The target is a UspA domain-containing protein from Halobacteria: MYQIVVPVDDDVDRAVAQARYVTELPGDPNEVSVIVAHAYRDTNRTTENPDEESQAVIEAINCLRDAGMAVEQRELYVPVAESILDLTADVDADAIVMSGRKRSPTGKALFGSVTQSVVLDATVPVTVVSVE

The starting antibody Fv, numbered sequentially along each chain: VH: QVQLVQSGAEVKKPGSSVKVSCKASGYTFTDYYINWVRQAPGQGLEYLGIIDLFDGKTNYNEKFKGRVTITADKSTSTAYMELSSLRSEDTAVYYCAREGDGDFDPGREFDVWGQGTMVTVSS VL: DVVMTQSPLSLPVTLGQPASISCRSSQSLQDSEGNIKLYWFQQRPGQSPRRLIYQASNRDSGVPDRFSGSGSGTDFTLKISRVEAEDVGVYYCMQDLELPYTFGQGTKLEIK

Folding the sequences together gives this model.
């Protein structure tokens, strides 16, 4: 099983771009297992409102399952970059798929701060996908 | 206890320069932008410019035509705004405010402001 | 530049009564991700601005629930359901859709 960690926030377009990239990878979808990992802005929110699912998570999971991949959901903790790296190690993941921020007010920065930290500290390949 | 602490009040003569500091604490300095805003006595808020603390890139309000320079020192978690060729109309309180980069940190736009630095330009 | 226009600029209100402040932008403040790049700040006399509302309608932690923000596109409103003495100050809207970021002129709220 090839294990991919896909960290998402509440942005639907970024989450779908991450999921779509994974579905387009070569090989048999039956050999791919994906963890969609989500951080809420308020870390207490999921324990108080378990029925409130992020639309970004829903859309990413649907995209991956429609492609025939095994999908599991996890919650991230704050600080988010540490949580992504801990999860990656805990599940012995083979890769991480992140999204870049859509735009920099000052131009040309490709990565937000969480993504930059993951890229610098990860022990597995990190892919950063773009959204248009 | 995220905070931005600015340097103290300054009195300057026309034609000189002022450099205001803004020291960040309680968060990862390079993960954020710093914006500078001023307010003349009895007037509204006026935007000066921004620095991306990750790569040091800046953008300035063209109204100031190269009189504003924003810099940072990552080792001290301190941003600076320098205004040159001072005029009496530059008398104002100068504020710094942070801005999140949107990567897993929504809702961090101008959520923390410095206390303000009064700059008085008089002959 | 995106022009931000507030009304009224002066708002005398009787204690306990509602208040409403309008902010209009010269273009839509919705970004390509659907986020509304509109913010409300309160500046009490002698203090730094304090954020009340971010992304048009989200109230900051510690801001009383009598404050609410609404609107979309180019038209936005800050409402105070029951004005209290501590609400005296100047209220600003701001956009961060495009540089340079711009503010409304401010609305001075006073108790009659």
């Amino acid at each position: 099983m090839y294990q991919i960690v896909v960290p998402v926030d509440d942005d639907v377009d970024r989450a779908v771009a991450q999921a779509r990239y994974v579905t387009e990878l070569p090989g048999d979808p039956n050999e791919v297992s994906v963890i969609v990992a989500h951080a809420y802005r308020d870390t207490n929110r999921t324990t108080e409102n378990p029925d409130e699912e992020s639309q970004a998570v829903i859309e990413a999971i649907n995209c991956l399952r429609d492609a025939g991949m095994a999908v599991e959901q996890r919650e991230l903790y704050v600080p988010v970059a540490e949580s992504i790296l801990d999860l990656t190690a805990d599940v012995d993941a083979d890769a991480i798929v992140m999204s870049g921020r859509k735009r920099s007010p000052t131009g040309k920065a490709l990565f937000g701060s969480v993504t930059q930290s993951v890229v610098l500290d990860a022990t597995v390949p990190v892919t950063v996908v773009s959204v248009e | 206890q995220v905070q931005l602490v600015q340097s103290g009040a300054e009195v300057k003569k026309p034609g000189s320069s002022v450099k205001v500091s803004c020291k960040a604490s309680g968060y990862t300095f390079t993960d954020y932008y710093i914006n500078w805003v001023r307010q003349a006595p009895g007037q509204g808020l006026e935007y000066l410019g921004i620095i991306d603390l990750f790569d040091g890139k800046t953008n300035y309000n063209e109204k100031f035509k190269g009189r504003v320079t924003i810099t940072a020192d990552k080792s001290t978690s301190t941003a600076y705004m320098e205004l040159s060729s001072l005029r009496s109309e530059d008398t104002a309180v100068y504020y710094c405010a942070r801005e999140g980069d949107g990567d897993f940190d929504p809702g961090r736009e101008f959520d923390v402001w410095g206390q303000g630095t009064m700059v008085t330009v008089s002959s | 530049d995106v022009v931000m226009t507030q009304s009224p600029l002066s708002l005398p209100v009787t204690l306990g009564q509602p208040a409403s402040i309008s902010c209009r932008s010269s273009q839509s403040l919705q970004d390509s991700e659907g986020n509304i790049k509109l913010y409300w700040f309160q500046q009490r006399p002698g203090q730094s601005p304090r954020r009340l509302i971010y992304q048009a309608s989200n109230r900051d932690s510690g801001v009383p629930d009598r404050f609410s923000g609404s609107g979309s596109g180019t038209d936005f409103t800050l409402k105070i359901s029951r004005v209290e003495a501590e609400d005296v100050g100047v209220y600003y809207c701001m956009q961060d859709l495009e540089l340079p970021y711009t503010f409304g002129q401010g609305t001075k709220l006073e108790i009659k």

All structures and outcomes here reflect a computed picture of the interface, and none comes from an experiment.

Trial 1 makes the heavy-chain substitution Asp103Thr, which is predicted to diminish binding. Asp103, in CDR-H3, rests against target Gly112 and Val114 and hydrogen-bonds to the backbone of target Val114 and Thr115 and to the Thr115 side chain. These residues lie at the start of a helix, where exposed amide groups suit a carboxylate. The shorter, neutral threonine probably cannot fill that role, although the variant has no reliable pose. The starting sequence remains the working design.

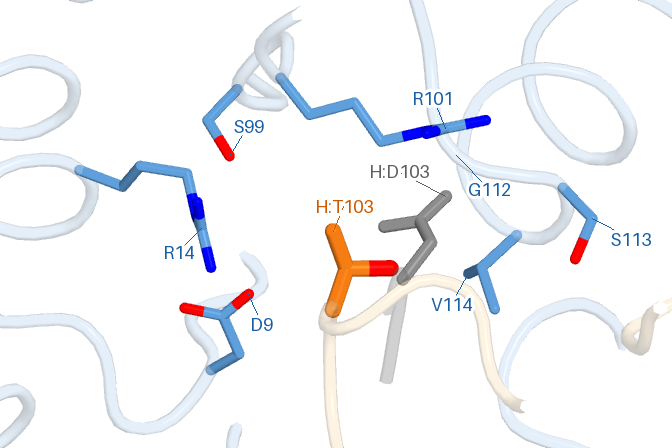
Heavy-chain Asp103Thr, with the old side chain in gray, the new one in orange, and target residues including Gly112, Ser113 and Val114 in blue. Here and below, any dashes link polar atoms that lie close in one sampled model; only those that persist from model to model count as bonds in the text.

In trial 2, heavy-chain Asp103Leu is expected to give a much weaker binder. Leucine removes a negative charge close to target Asp9, but its side chain cannot form hydrogen bonds, and the complex becomes uncertain. The bonds to the helix apparently matter more than any relief from repulsion.

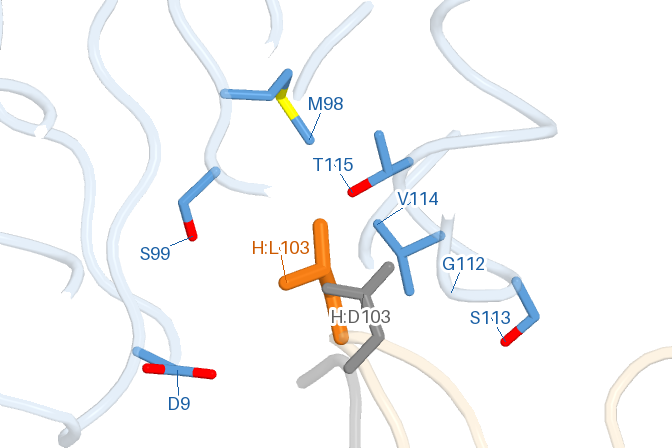
Heavy-chain Asp103Leu, superimposed on the earlier pose, with target Asp9, Gly112, Val114 and Thr115.

Trial 3, heavy-chain Gly102Arg, is predicted to diminish binding sharply. This CDR-H3 glycine only grazes target Asp9 and Arg14, and the arginine variant cannot be placed with confidence. A long side chain may lack room here, or the loop may need glycine's flexibility to position the neighbouring Asp103.

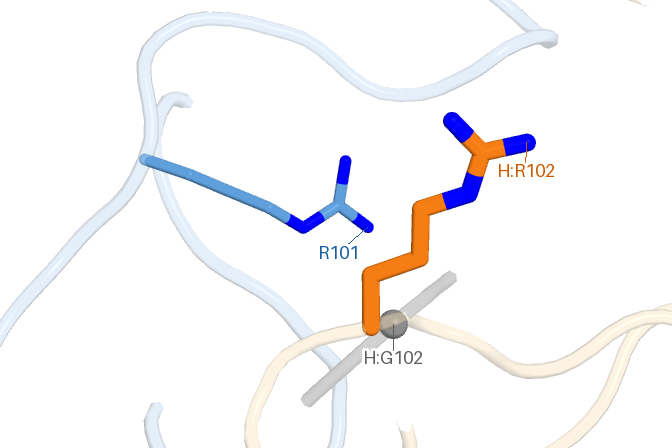
Heavy-chain Gly102Arg, shown with target Arg101.

Trial 4 combines heavy-chain Thr30Ile and Lys57Ala, and the pair is predicted to boost binding. In CDR-H1, Thr30 has no consistent contact with the target, whereas Ile30 brushes target Ser113. In CDR-H2, Lys57 makes only marginal contact with target Thr106 and Lys108, while Ala57 packs against both. Target Ser113 also gains a hydrogen bond from heavy-chain Asp31 and packing from heavy-chain Phe54. Removing a positive charge near target Lys108 plausibly allows a closer fit, but neither substitution can be credited alone. Both enter the working design.

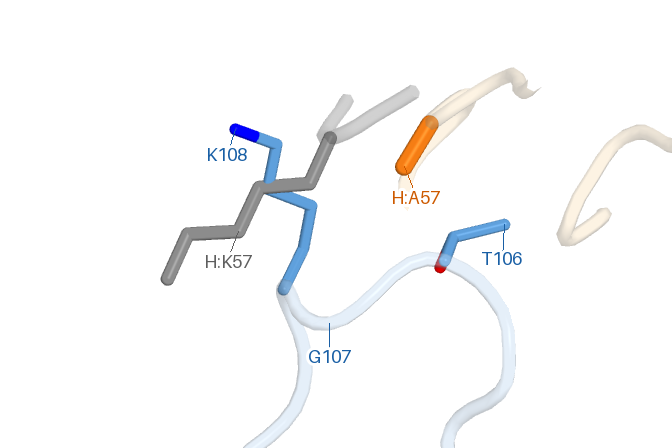
Heavy-chain Lys57Ala, with target Thr106, Gly107 and Lys108.

With heavy-chain Asp52Gln, the trial 5 variant is expected to be a stronger binder. Asp52, in CDR-H2, lies at the edge of contact with target Thr106 and Ala109. Glutamine packs against target Thr106, hydrogen-bonds to its side chain and backbone, and also bonds to target Ser104. Elsewhere, heavy-chain Asp31 and Tyr32 gain contacts with target Arg41. The longer, neutral amide seems suited to this hydroxyl-bearing loop, though the benefit may depend on the rest of the interface. Gln52 is carried forward.

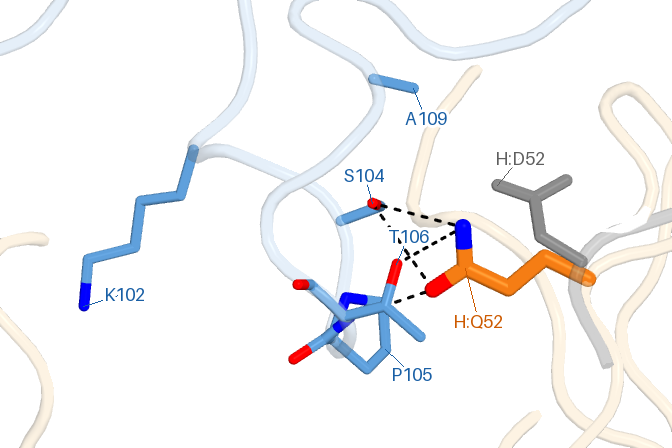
Heavy-chain Asp52Gln, with target Ser104, Pro105, Thr106 and Ala109.

Trial 6 pairs heavy-chain Asp55Glu with Phe104Trp and is predicted to diminish binding greatly. Asp55, in CDR-H2, only skims target Lys108 and Ala109. Phe104, in CDR-H3, occupies a largely hydrophobic pocket formed by target Pro7, Val8, Asp9, Val80, Ile84, Met98 and Val114, and its backbone hydrogen-bonds to target Asp9 and Arg41. Tryptophan may be too large for this pocket, but with simultaneous substitutions and no dependable pose, the cause remains open.

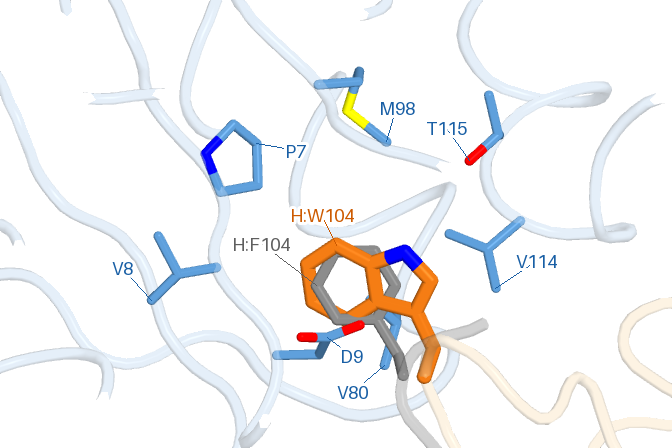
Heavy-chain Phe104Trp, with target Pro7, Val8, Val80, Met98 and Val114.

Light-chain Leu99Val, in trial 7, is expected to yield a weaker binder. This CDR-L3 leucine lies against target Pro105 and Thr106, whereas valine reaches only Pro105. Heavy-chain Asn59 gains a hydrogen bond to the backbone of that proline, but heavy-chain Gln52 loses its bond to the target Thr106 backbone. Heavy-chain Tyr32 and Phe104 also lose their packing with target Arg41 and Ile84, respectively. Leucine's extra reach probably helps seat the target loop, and the working design keeps it.

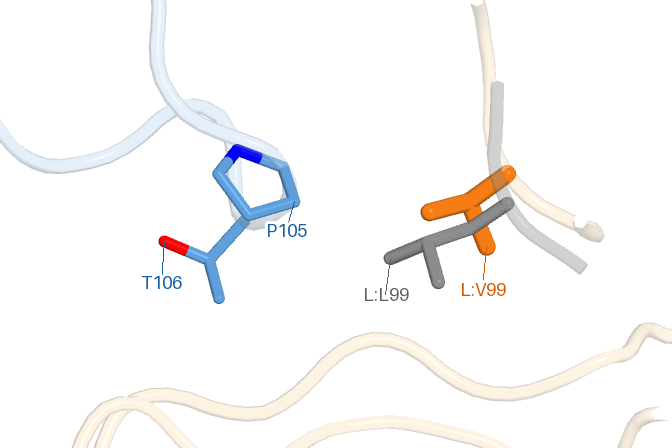
Light-chain Leu99Val, with target Pro105 and Thr106.

Trial 8 introduces heavy-chain Gly107Ala, which is predicted to diminish binding. The glycine, in CDR-H3, makes glancing contact with target Arg45, while alanine has no persistent target partner. Heavy-chain Arg98 loses a salt bridge to target Asp42, and heavy-chain Tyr32 and Phe104 again lose their packing with target Arg41 and Ile84. These scattered losses suggest that the added methyl group alters the shape of the loop.

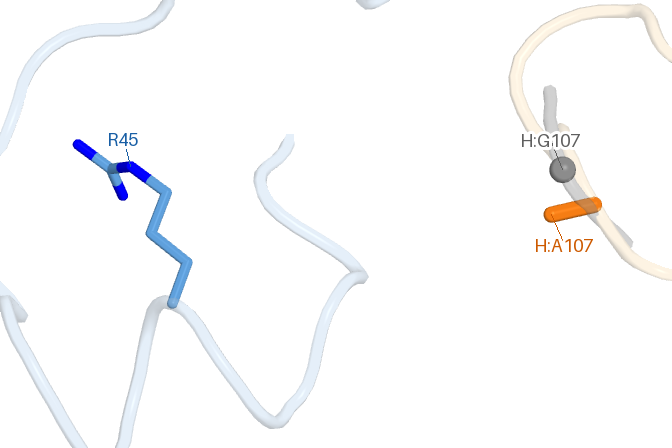
Heavy-chain Gly107Ala, shown with target Arg45.

In trial 9, heavy-chain Gly102Trp is expected to make a far weaker binder. Glycine's light contacts with target Asp9, Arg14 and Arg101 give way to an ill-defined complex. Because an aromatic side chain fares as poorly as a charged one, bulk or backbone restriction is a likelier cause than charge.

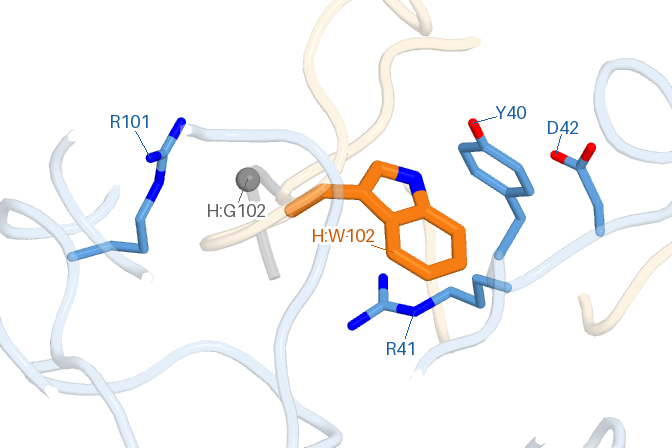
Heavy-chain Gly102Trp, superimposed on the earlier pose, with target Tyr40, Arg41, Asp42 and Arg101.

Heavy-chain Phe104Asn, tested in trial 10, is predicted to diminish binding severely. No trustworthy pose emerges for the variant. A small polar amide presumably cannot replace the phenyl ring among target Pro7, Val80, Ile84, Met98 and Val114, since it would leave space unfilled and be costly to bury.

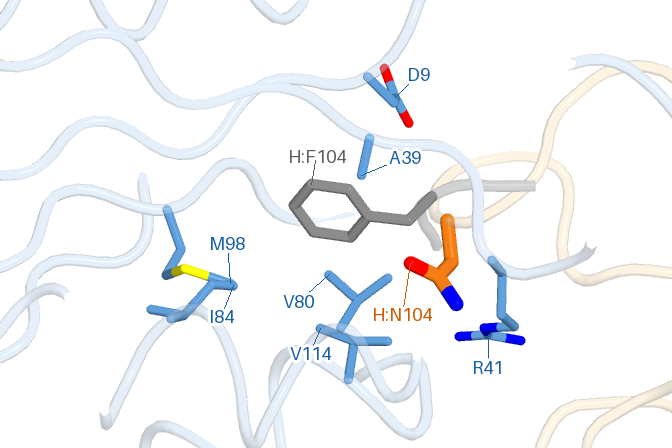
Heavy-chain Phe104Asn, superimposed on the earlier pose, with target Val80, Ile84, Met98 and Val114.

The trial 11 variant, heavy-chain Asp103Phe, is expected to be a much weaker binder. In the working design, Asp103 retains its hydrogen bonds to target Val114 and Thr115 and now also forms a salt bridge with target Arg14 and a backbone hydrogen bond to target Arg41. A phenyl ring offers none of the carboxylate's polar interactions, and the variant's placement is uncertain. Together with the threonine and leucine results, this points to a need for a compact, negatively charged acceptor.

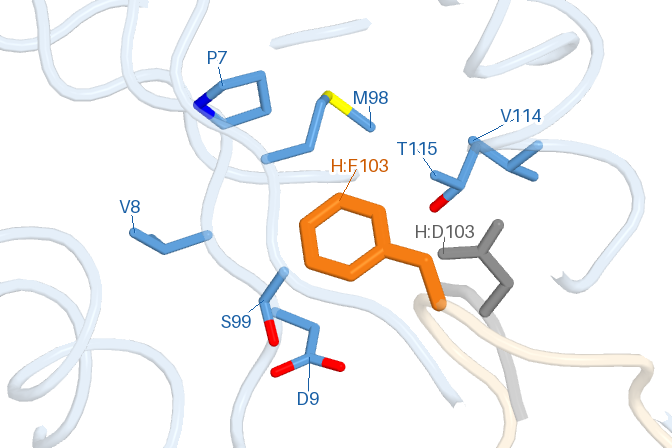
Heavy-chain Asp103Phe, with target Asp9, Met98, Ser99, Val114 and Thr115.

Trial 12 makes the heavy-chain substitution Asp105Asn, which is predicted to boost binding. Asp105, in CDR-H3, packs against target Arg41 and forms a salt bridge with it, whereas asparagine merely brushes target Asp9. Heavy-chain Asp31 also loses its contacts with target Arg41. These losses do not explain the improvement, although removing a negative charge near the acidic stretch of target Asp9 to Asp11 may help. Asn105 joins the working design.

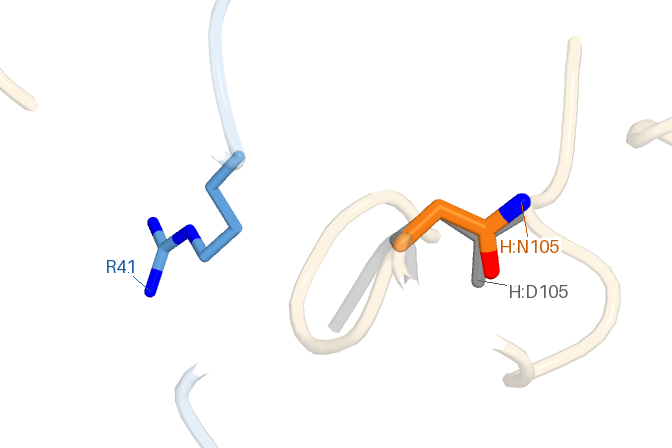
Heavy-chain Asp105Asn, shown with target Arg41.

Trial 13 applies heavy-chain Gly102Arg to this updated background, where it is predicted to diminish binding sharply. Glycine still lies only lightly against target Asp9 and Arg14, and arginine again leaves the pose unresolved. The preference for glycine thus persists through the intervening substitutions.

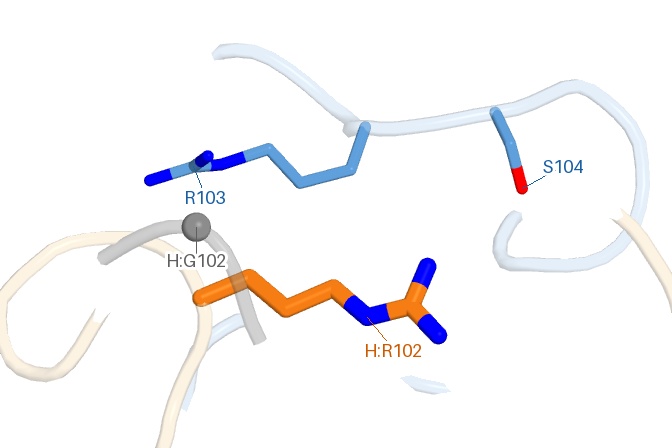
Heavy-chain Gly102Arg, with target Arg103 and Ser104.

In trial 14, the heavy-chain reversion Gln52Asp is predicted to leave binding essentially unchanged. Glutamine's hydrogen bonds and packing with target Thr106 give way to faint contacts with target Thr106 and Ala109, and light-chain Leu99 also loses its packing against that threonine. Meanwhile, heavy-chain Arg98 and Arg108 gain salt bridges to target Asp42, and heavy-chain Asp101 settles against target Gly112. These gains may offset the losses, so the advantage of glutamine in trial 5 appears to depend on context. The working design retains Gln52.

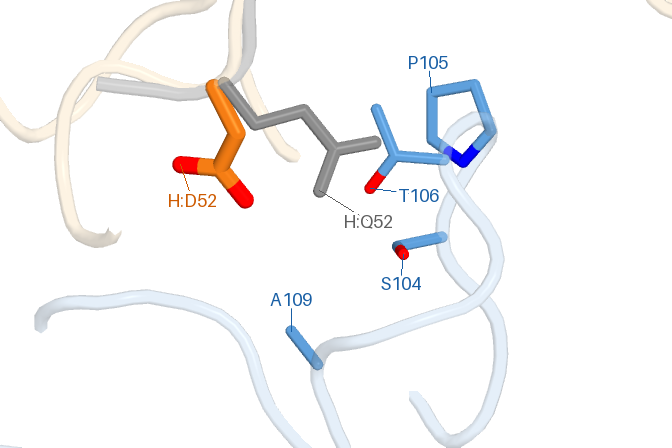
Heavy-chain Gln52Asp, with target Ser104, Pro105, Thr106 and Ala109.

The best design overall carries heavy-chain Thr30Ile, Asp52Gln, Lys57Ala and Asp105Asn and is expected to be a much stronger binder than the starting Fv: VH: QVQLVQSGAEVKKPGSSVKVSCKASGYTFIDYYINWVRQAPGQGLEYLGIIQLFDGATNYNEKFKGRVTITADKSTSTAYMELSSLRSEDTAVYYCAREGDGDFNPGREFDVWGQGTMVTVSS VL: DVVMTQSPLSLPVTLGQPASISCRSSQSLQDSEGNIKLYWFQQRPGQSPRRLIYQASNRDSGVPDRFSGSGSGTDFTLKISRVEAEDVGVYYCMQDLELPYTFGQGTKLEIK

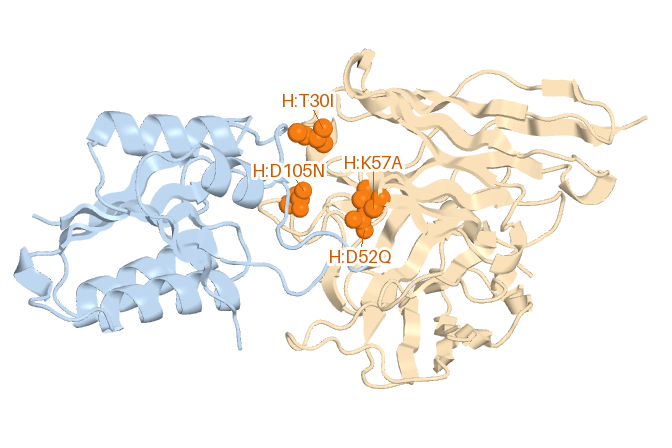
The whole final complex, with the target in pale blue, the binder in pale orange and the side chains that differ from the start as orange spheres.

Against this target, the predictions favor an interface centred on heavy-chain CDR-H3. There, Phe104 fills the hydrophobic pocket, Asp103 hydrogen-bonds to the helix at target Val114 and Thr115, and Asp101, which is never varied, bonds to target Ser113. Glycine is preferred at heavy-chain positions 102 and 107, probably for room or loop geometry, and neutral asparagine is preferred to aspartate at 105.

A second patch surrounds target Pro105 and Thr106, with packing from heavy-chain Tyr33, Ile50 and Ala57 and light-chain Leu99. The small side chain at heavy-chain position 57 is supported only in combination with Ile30, and heavy-chain position 52 accepts glutamine or aspartate in the final background. The predictions disfavor bulk at heavy-chain position 102, loss of the carboxylate at 103, a small polar residue at 104, even an added methyl group at 107, and a shorter side chain at light-chain position 99.